The target was an R3H domain-containing protein from Cyanophyceae.

Target sequence: MTDDPIAAGRVWLENVLALGGFKTTVAAIPSPLAEVATGYWLEIQDHSLSREQVNALLANNAQALDALQYLLNATSNLGQPREAQTAFTLELAGYRKARYAQLQEIAQQVARQVLETGQTVEIQSLTAAERRVVHTLVKTLSDRLETFSHGEEPDRRLVVQLKQQEPRALPLA

Starting minibinder sequence: DDDDDELIKELEEIEDESDDEHAEVIKKLKSQFKFLMKKKDLESAKAVLQIMRVFLEQIKKKQ

A model of the two together, with the target as the first chain:
């Protein structure tokens, strides 16, 4: 309806929440870390919600919050070409920020370990989006490090290692 | 096919648990559920059912 996907997403989310008795507003916020700039972040304002309402959305590893996020993205991208598709991240009461802080700690620990030992480290159990976040964080921490994903889902992992001097030619031509 | 039947059964259970004062929330979310099932987007349809259960429980607490 509008040319502003952020405004459309805020209106949609506010309306859906109101259907369930969650009467609050949705604000656009910056990513919790500026170096990870992907998609649009929408925060459900929790000052107008009771503790029980917040817990209802965050219970079971934020199952309801994740469902709302998934549905918003599915609805917003319906009929859009792949290049025009967007990604909304829904935040409530710092839940996503806490996960991001965990990824930041992981990136720092792994980067330090690789720089100190010179040995490659593999990080498992990250989603594709989380691998992109950790990749960006590692790149910000040191120009001496490189990362790449290896393997197939669900066992796909992020490899962090020292940059190598590139050989001039590929092996086995 | 079996996954479609499971989701439809879950919708029917949710509807049986609701009453007339929940009719607006059920009507709007059910319409979206049926649209997503027609599109074969079962994960989004499942997400709608999860939202329906949370919303109905929250509305019951306010009564």
């Amino acid at each position: 309806m509008t040319d502003d996907p952020i405004a459309a997403g805020r209106v949609w989310l506010e309306n859906v929440l109101a259907l369930g008795g969650f009467k609050t507003t949705v604000a656009a916020i910056p990513s919790p870390l500026a170096e990870v700039a992907t998609g649009y972040w929408l925060e459900i304002q929790d000052h107008s919600l009771s503790r029980e309402q917040v817990n209802a959305l965050l219970a079971n590893n934020a199952q309801a919050l994740d469902a709302l996020q998934y549905l918003l993205n599915a609805t917003s991208n319906l009929g859009q070409p792949r290049e025009a598709q967007t990604a909304f991240t829904l935040e409530l009461a710092g839940y996503r920020k806490a996960r991001y802080a965990q990824l930041q700690e992981i990136a720092q620990q792994v980067a330090r370990q690789v720089l100190e030992t010179g040995q490659t480290v593999e990080i498992q159990s990250l989603t594709a989006a989380e691998r992109r976040v950790v990749h960006t964080l590692v790149k910000t921490l040191s120009d001496r490090l490189e990362t790449f994903s290896h393997g197939e889902e669900p066992d796909r992992r992020l490899v962090v290692q020292l940059k190598q001097q590139e050989p001039r030619a590929l092996p086995l031509a | 096919d079996d996954d479609d039947d499971e989701l439809i059964k879950e919708l029917e259970e949710i509807e049986d648990e609701s009453d007339d004062e929940h009719a607006e929330v059920i009507k709007k979310l059910k319409s979206q559920f049926k649209f997503l099932m027609k599109k074969k987007d079962l994960e989004s349809a499942k997400a709608v059912l999860q939202i329906m259960r949370v919303f109905l429980e929250q509305i019951k607490k306010k009564q």

All structures were computed rather than measured, as was every judgment of whether a swap strengthened, weakened or maintained binding.

## Round 1: S44N+A47F

The first swaps enlarged two residues in binder helix 3, whose contacts were unknown because the starting design could not be placed reliably on the target. The variant scored below the parent sequence, meaning the best design so far, and like any losing variant it was discarded. Its placement was also uncertain, so no contacts explained the loss.

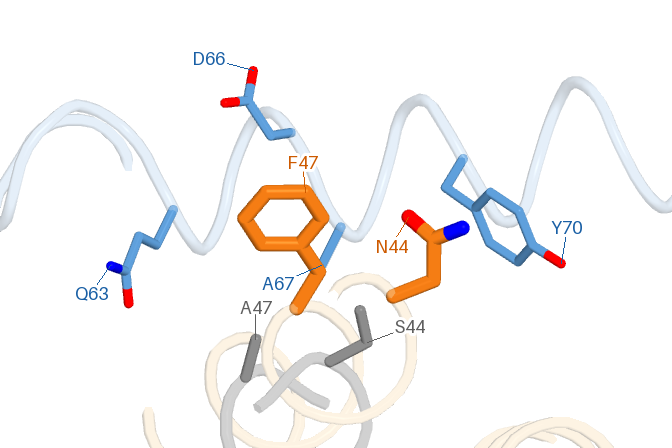
S44N+A47F near target Q63, A67 and Y70, with the old binder overlaid on the new pose (old side chains gray, new ones orange, target residues blue). Throughout, dashed lines are the polar contacts of just the one model drawn; the text goes by what most predictions agree on, which may be fewer bonds.

## Round 2: V25A+F55S

These swaps shortened V25 in binder helix 2 and F55 in helix 3, neither with established contacts. The predicted effect was negative. No clear binding mode emerged, though the binder may have lost useful hydrophobic surface.

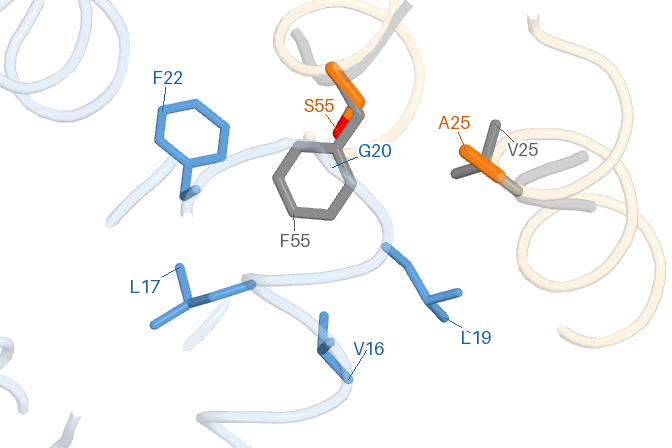
V25A+F55S near target V16, L17, L19, G20 and F22.

## Round 3: V25L+F35Y

In binder helix 2, where contacts were still undefined, V25L lengthened an aliphatic side chain and F35Y added a hydroxyl to a ring. The pair brought a large predicted gain and entered the parent sequence. The binder now had a defined position, with L25 against target L19 and Y35 against target L78. Leucine's longer reach may have improved hydrophobic packing, but neither swap was tested alone.

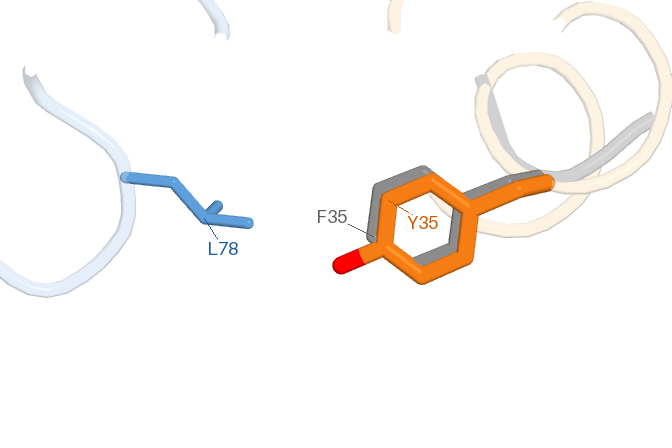
F35Y beside target L78.

## Round 4: V54N+Q58S

Small polar residues replaced binder V54, which rested on target A56 and A64, and binder Q58, which met target F22 and A56. The variant came out far behind in the prediction. Its position was no longer clear, perhaps because asparagine's amide was poorly suited to two alanine methyl groups.

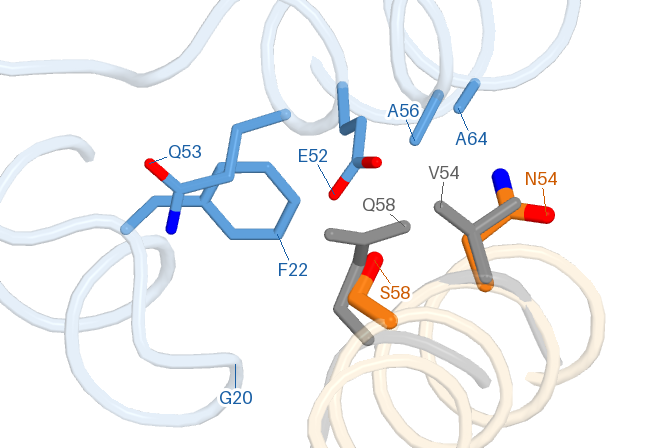
V54N+Q58S overlaid on the parent pose, near target F22, A56 and A64.

## Round 5: I51D+Q58Y

Aspartate replaced binder I51, which lay against target A67 and L68, and tyrosine replaced binder Q58 beside target F22 and A56. This was predicted to be strongly deleterious. No reliable interface remained, plausibly because burying a carboxylate against nonpolar residues strips it of water without compensation.

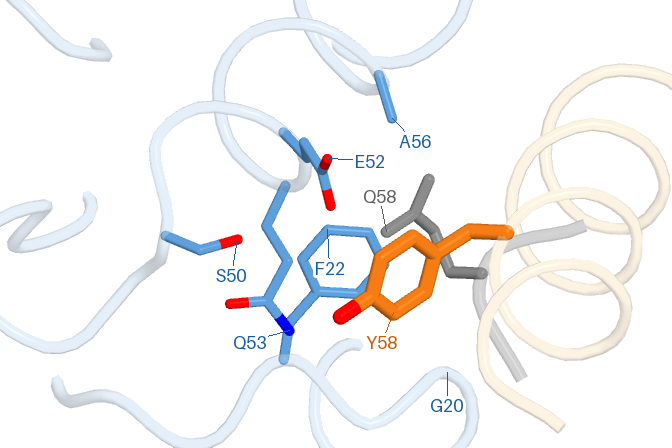
Q58Y overlaid on the parent pose, near target F22, Q53 and A56.

## Round 6: L25I+L36Y

Two binder leucines were exchanged: L25, in contact with target L19, and L36, which only grazed target L71. The variant scored far below the parent sequence and could not be positioned with confidence. Isoleucine branches closer to the backbone and tyrosine is bulkier, so either shape may have disturbed the fit.

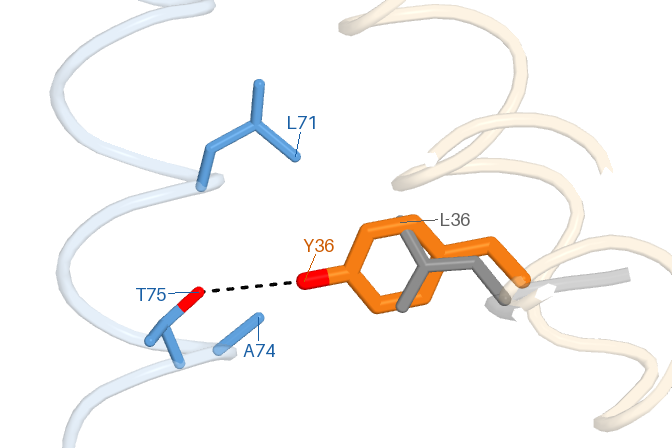
L36Y near target L71, A74 and T75.

## Round 7: Y35E+Q58L

Binder Y35, against target L78, became glutamate, and binder Q58, against target F22 and A56, became leucine. A large predicted loss followed. Binder L58 kept both partners, but E35 only brushed target L78. Elsewhere, binder K39 gained contact with target L78, while binder F55 lost target L17. Removing the aromatic ring may have cost packing that lysine could not replace, although Q58L could also have contributed.

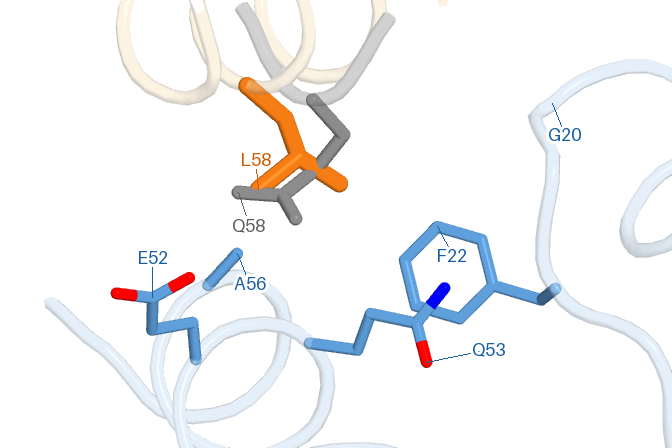
Q58L near target F22, Q53 and A56.

## Round 8: E43K+Q58M

E43K reversed the charge of a binder residue lying against target Y70, while Q58M removed the amide beside target F22 and A56. The predicted effect was strongly negative. The complex became too uncertain to show whether the acid, the amide or both had mattered.

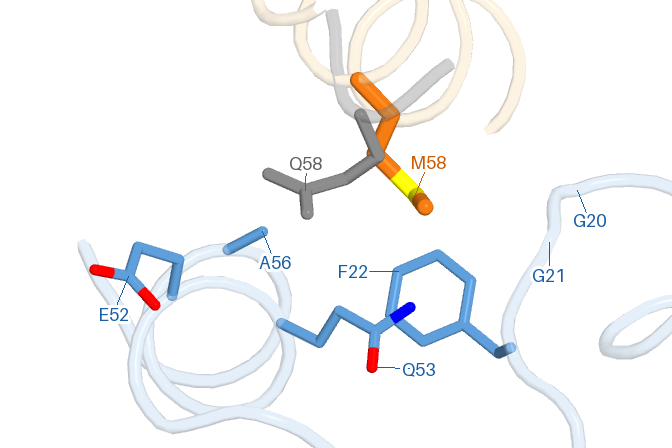
Q58M near target F22, Q53 and A56.

## Round 9: L25F+F55Y

Binder L25, next to target L19, became aromatic, and a hydroxyl was added to binder F55, which nestled among target V16, L17, L19, G20 and F22. In the prediction, the pair fell far behind. A defined binding mode was lost, possibly because the hydroxyl lacked a partner in that nonpolar patch or the new ring crowded target L19.

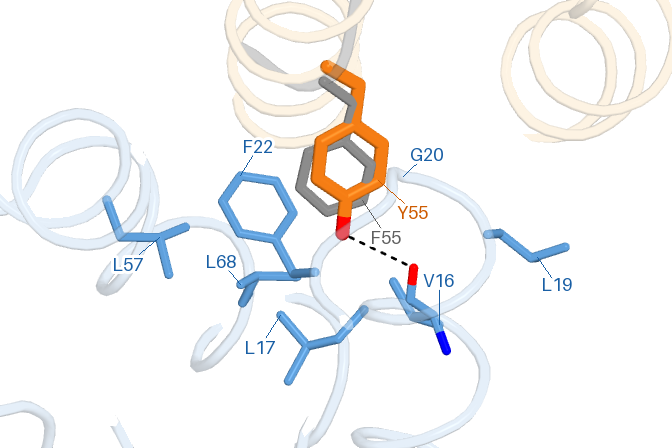
F55Y among target V16, L17, L19, G20 and F22.

## Round 10: S44N+E57K

These swaps altered binder S44, which lightly touched target Y70, L71 and A74, and binder E57, which had no consistent partner. The variant scored far below the parent sequence, and its placement was unresolved. Such sparse original contacts did not explain so large an effect.

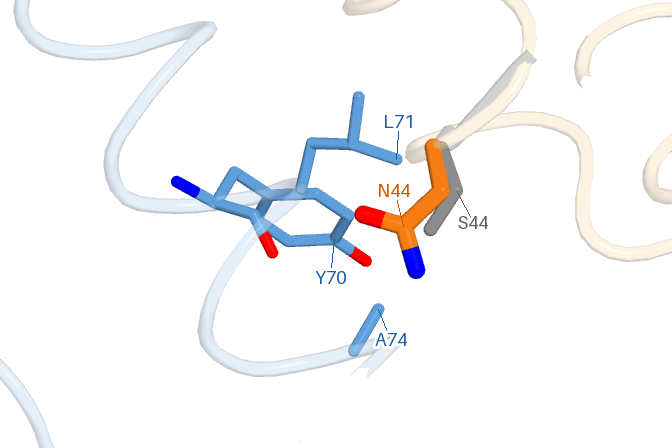
S44N overlaid on the parent pose, near target Y70, L71 and A74.

## Round 11: L29I+Q50E

Residues of similar size replaced binder L29, which leaned on target L19, and binder Q50, which met target Q63 and A67. The result was a large predicted loss, with no dependable model of the complex. Altered branching or the new negative charge may have been responsible.

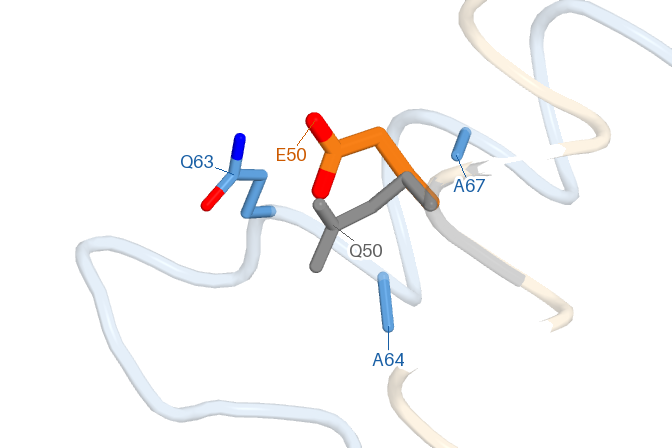
Q50E overlaid on the parent pose, near target Q63, A64 and A67.

## Round 12: E24L+F55Y

Leucine replaced binder E24, which skimmed target L19, and F55Y again modified the ring facing target V16, L17, L19, G20 and F22. The combination was predicted to be highly deleterious and left the interface undefined. A second loss involving F55Y pointed toward the hydroxyl without isolating it.

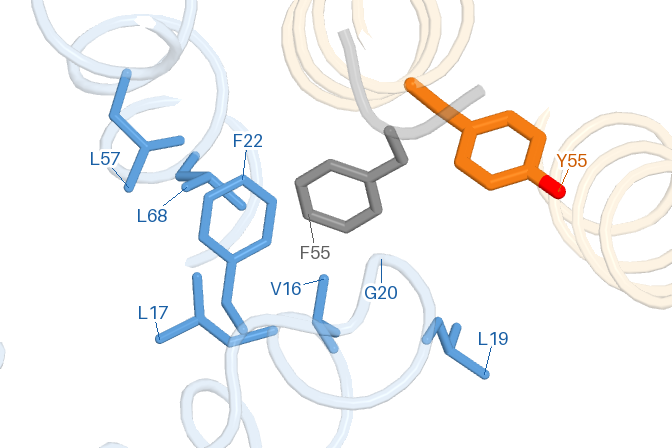
F55Y overlaid on the parent pose, near target V16, L17 and F22.

## Round 13: F33Y+A47N

Polar groups were added at binder F33, which had no stable target contact, and binder A47, which sat against target A67. This variant came out far behind and had no settled orientation. A close alanine-to-alanine contact probably left little room for an amide.

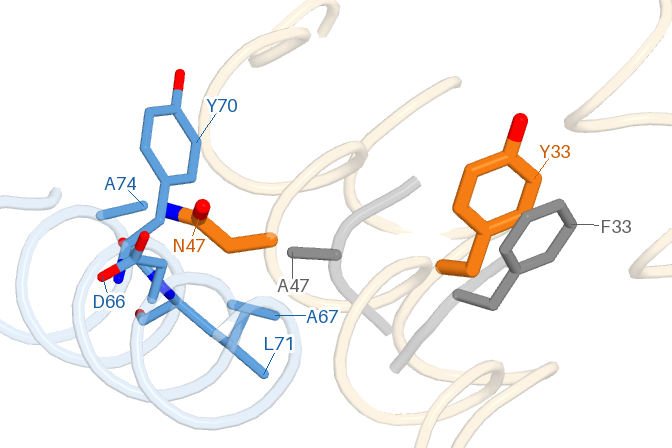
F33Y+A47N overlaid on the parent pose, with target A67, Y70 and L71.

## Round 14: Q32G+L36G

Glycine replaced binder Q32, in marginal contact with target L71 and T75, and binder L36, at the edge of target L71. The predicted effect was sharply negative. No trustworthy arrangement was found, perhaps because two flexible glycines destabilized binder helix 2.

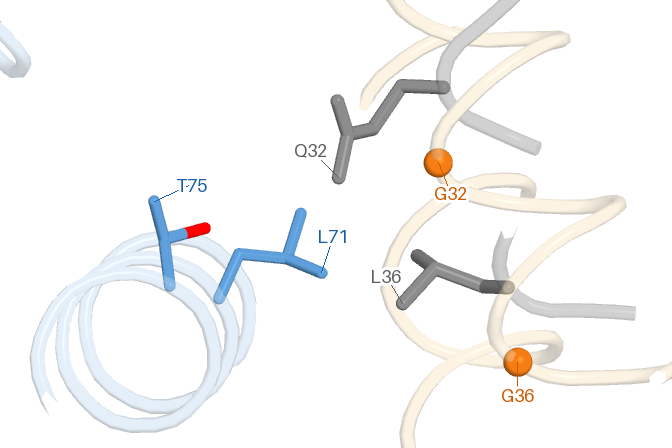
Q32G+L36G near target L71 and T75.

## Round 15: E24A+Q58R

Binder E24, just within reach of target L19, became alanine, and binder Q58, against target F22 and A56, became arginine. The design scored far below the parent sequence. Its contacts could not be assigned, but arginine's bulk or the shift toward positive charge may have been unfavorable.

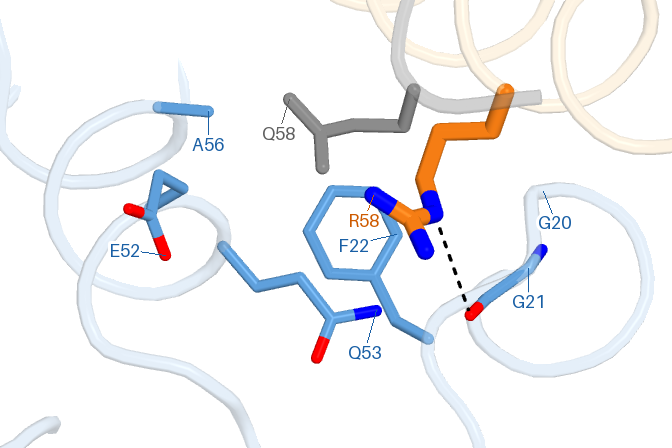
Q58R near target F22, E52 and A56.

## Round 16: Q50G+I51M

Neighbors in binder helix 3 were changed together: Q50, touching target Q63 and A67, and I51, touching target A67 and L68. The predicted loss was large, and the binder's position became uncertain. Glycine may have loosened the helix, while flexible methionine may have fitted less snugly than isoleucine.

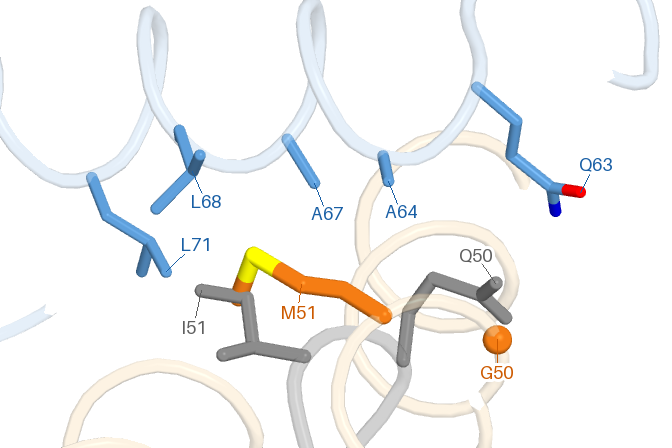
Q50G+I51M near target Q63, A67 and L68.

## Round 17: H22S+E43D

Serine replaced H22, a binder loop residue without a persistent target contact, and E43D shortened the binder's acid beside target Y70. The variant came out far ahead in the prediction and became the parent sequence. Binder D43 still met target Y70, and binder S22 gained no steady partner, so these contacts did not explain the gain. A better-fitting acid or a more favorable loop conformation were both possible.

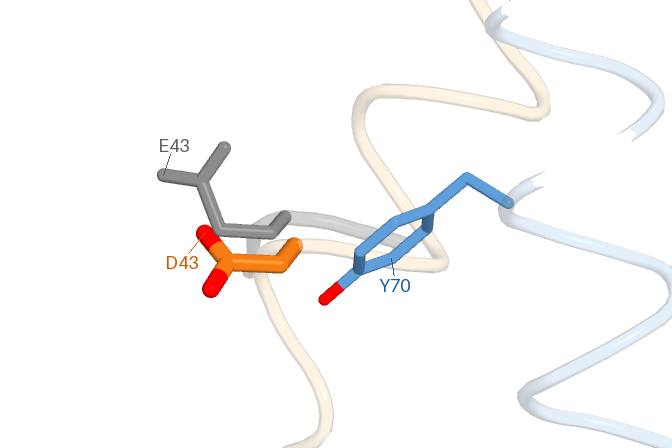
E43D beside target Y70.

## Round 18: A47F+Q58E

Phenylalanine replaced binder A47, opposite target A67, and glutamate replaced binder Q58, adjoining target F22 and A56. Against the new parent sequence, this was predicted to be strongly deleterious. No reliable complex was obtained. Crowding at binder position 47 would agree with rounds 1 and 13, although the added charge could also have mattered.

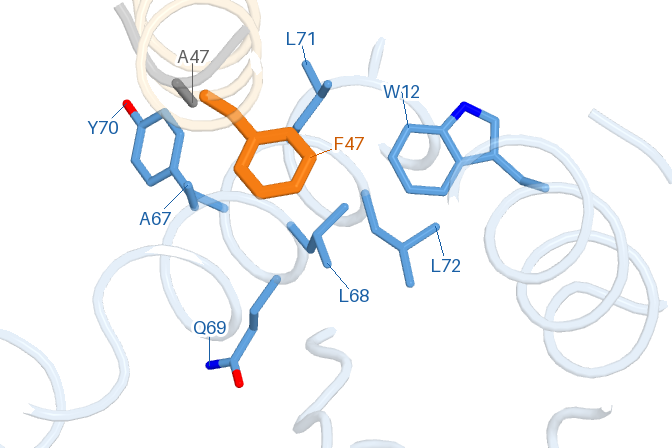
A47F overlaid on the parent pose, near target A67, Y70 and L71.

## The final design and the target's preferences

The best design came from round 17. It carried H22S+V25L+F35Y+E43D, scored far above the starting sequence and had a confidently modelled interface.

Final sequence: DDDDDELIKELEEIEDESDDESAELIKKLKSQFKYLMKKKDLDSAKAVLQIMRVFLEQIKKKQ

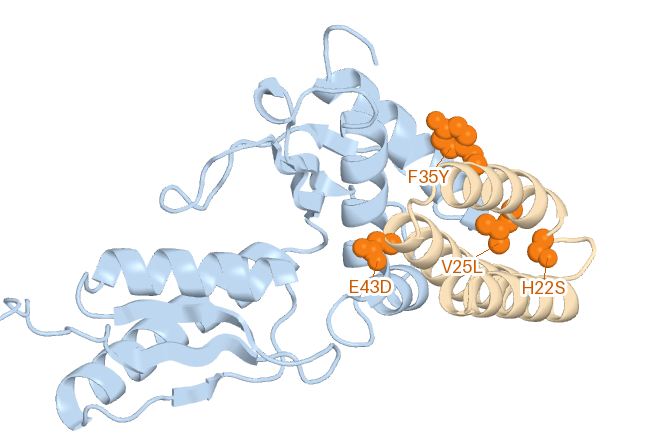
The final complex, with the target pale blue, the binder pale orange and side chains differing from the start as orange spheres.

The predictions favored a mostly hydrophobic interface spread over two binder helices. On helix 3, the phenyl ring of F55 covered target V16, L17, G20 and F22, and branched I51 met target A67, L68 and L71. Around them, the binder's small A47 faced target A67, its V48 met target L71, its V54 met target A56 and A64, and its I59 lay over target G20. On binder helix 2, L25, K28 and L29 gathered around target L19, while aromatic Y35 reached target L78. The favored polar residues included a short acid at binder position 43, against target Y70, and glutamine at 58, against target F22 and A56.

The predictions disfavored larger residues at binder position 47, polar groups at 51, 54 or 55, reshaped leucines at 25 and 29, glycine within the helices, and every tested replacement of Q58. Because swaps always came in pairs, each of these single-position preferences remained an inference.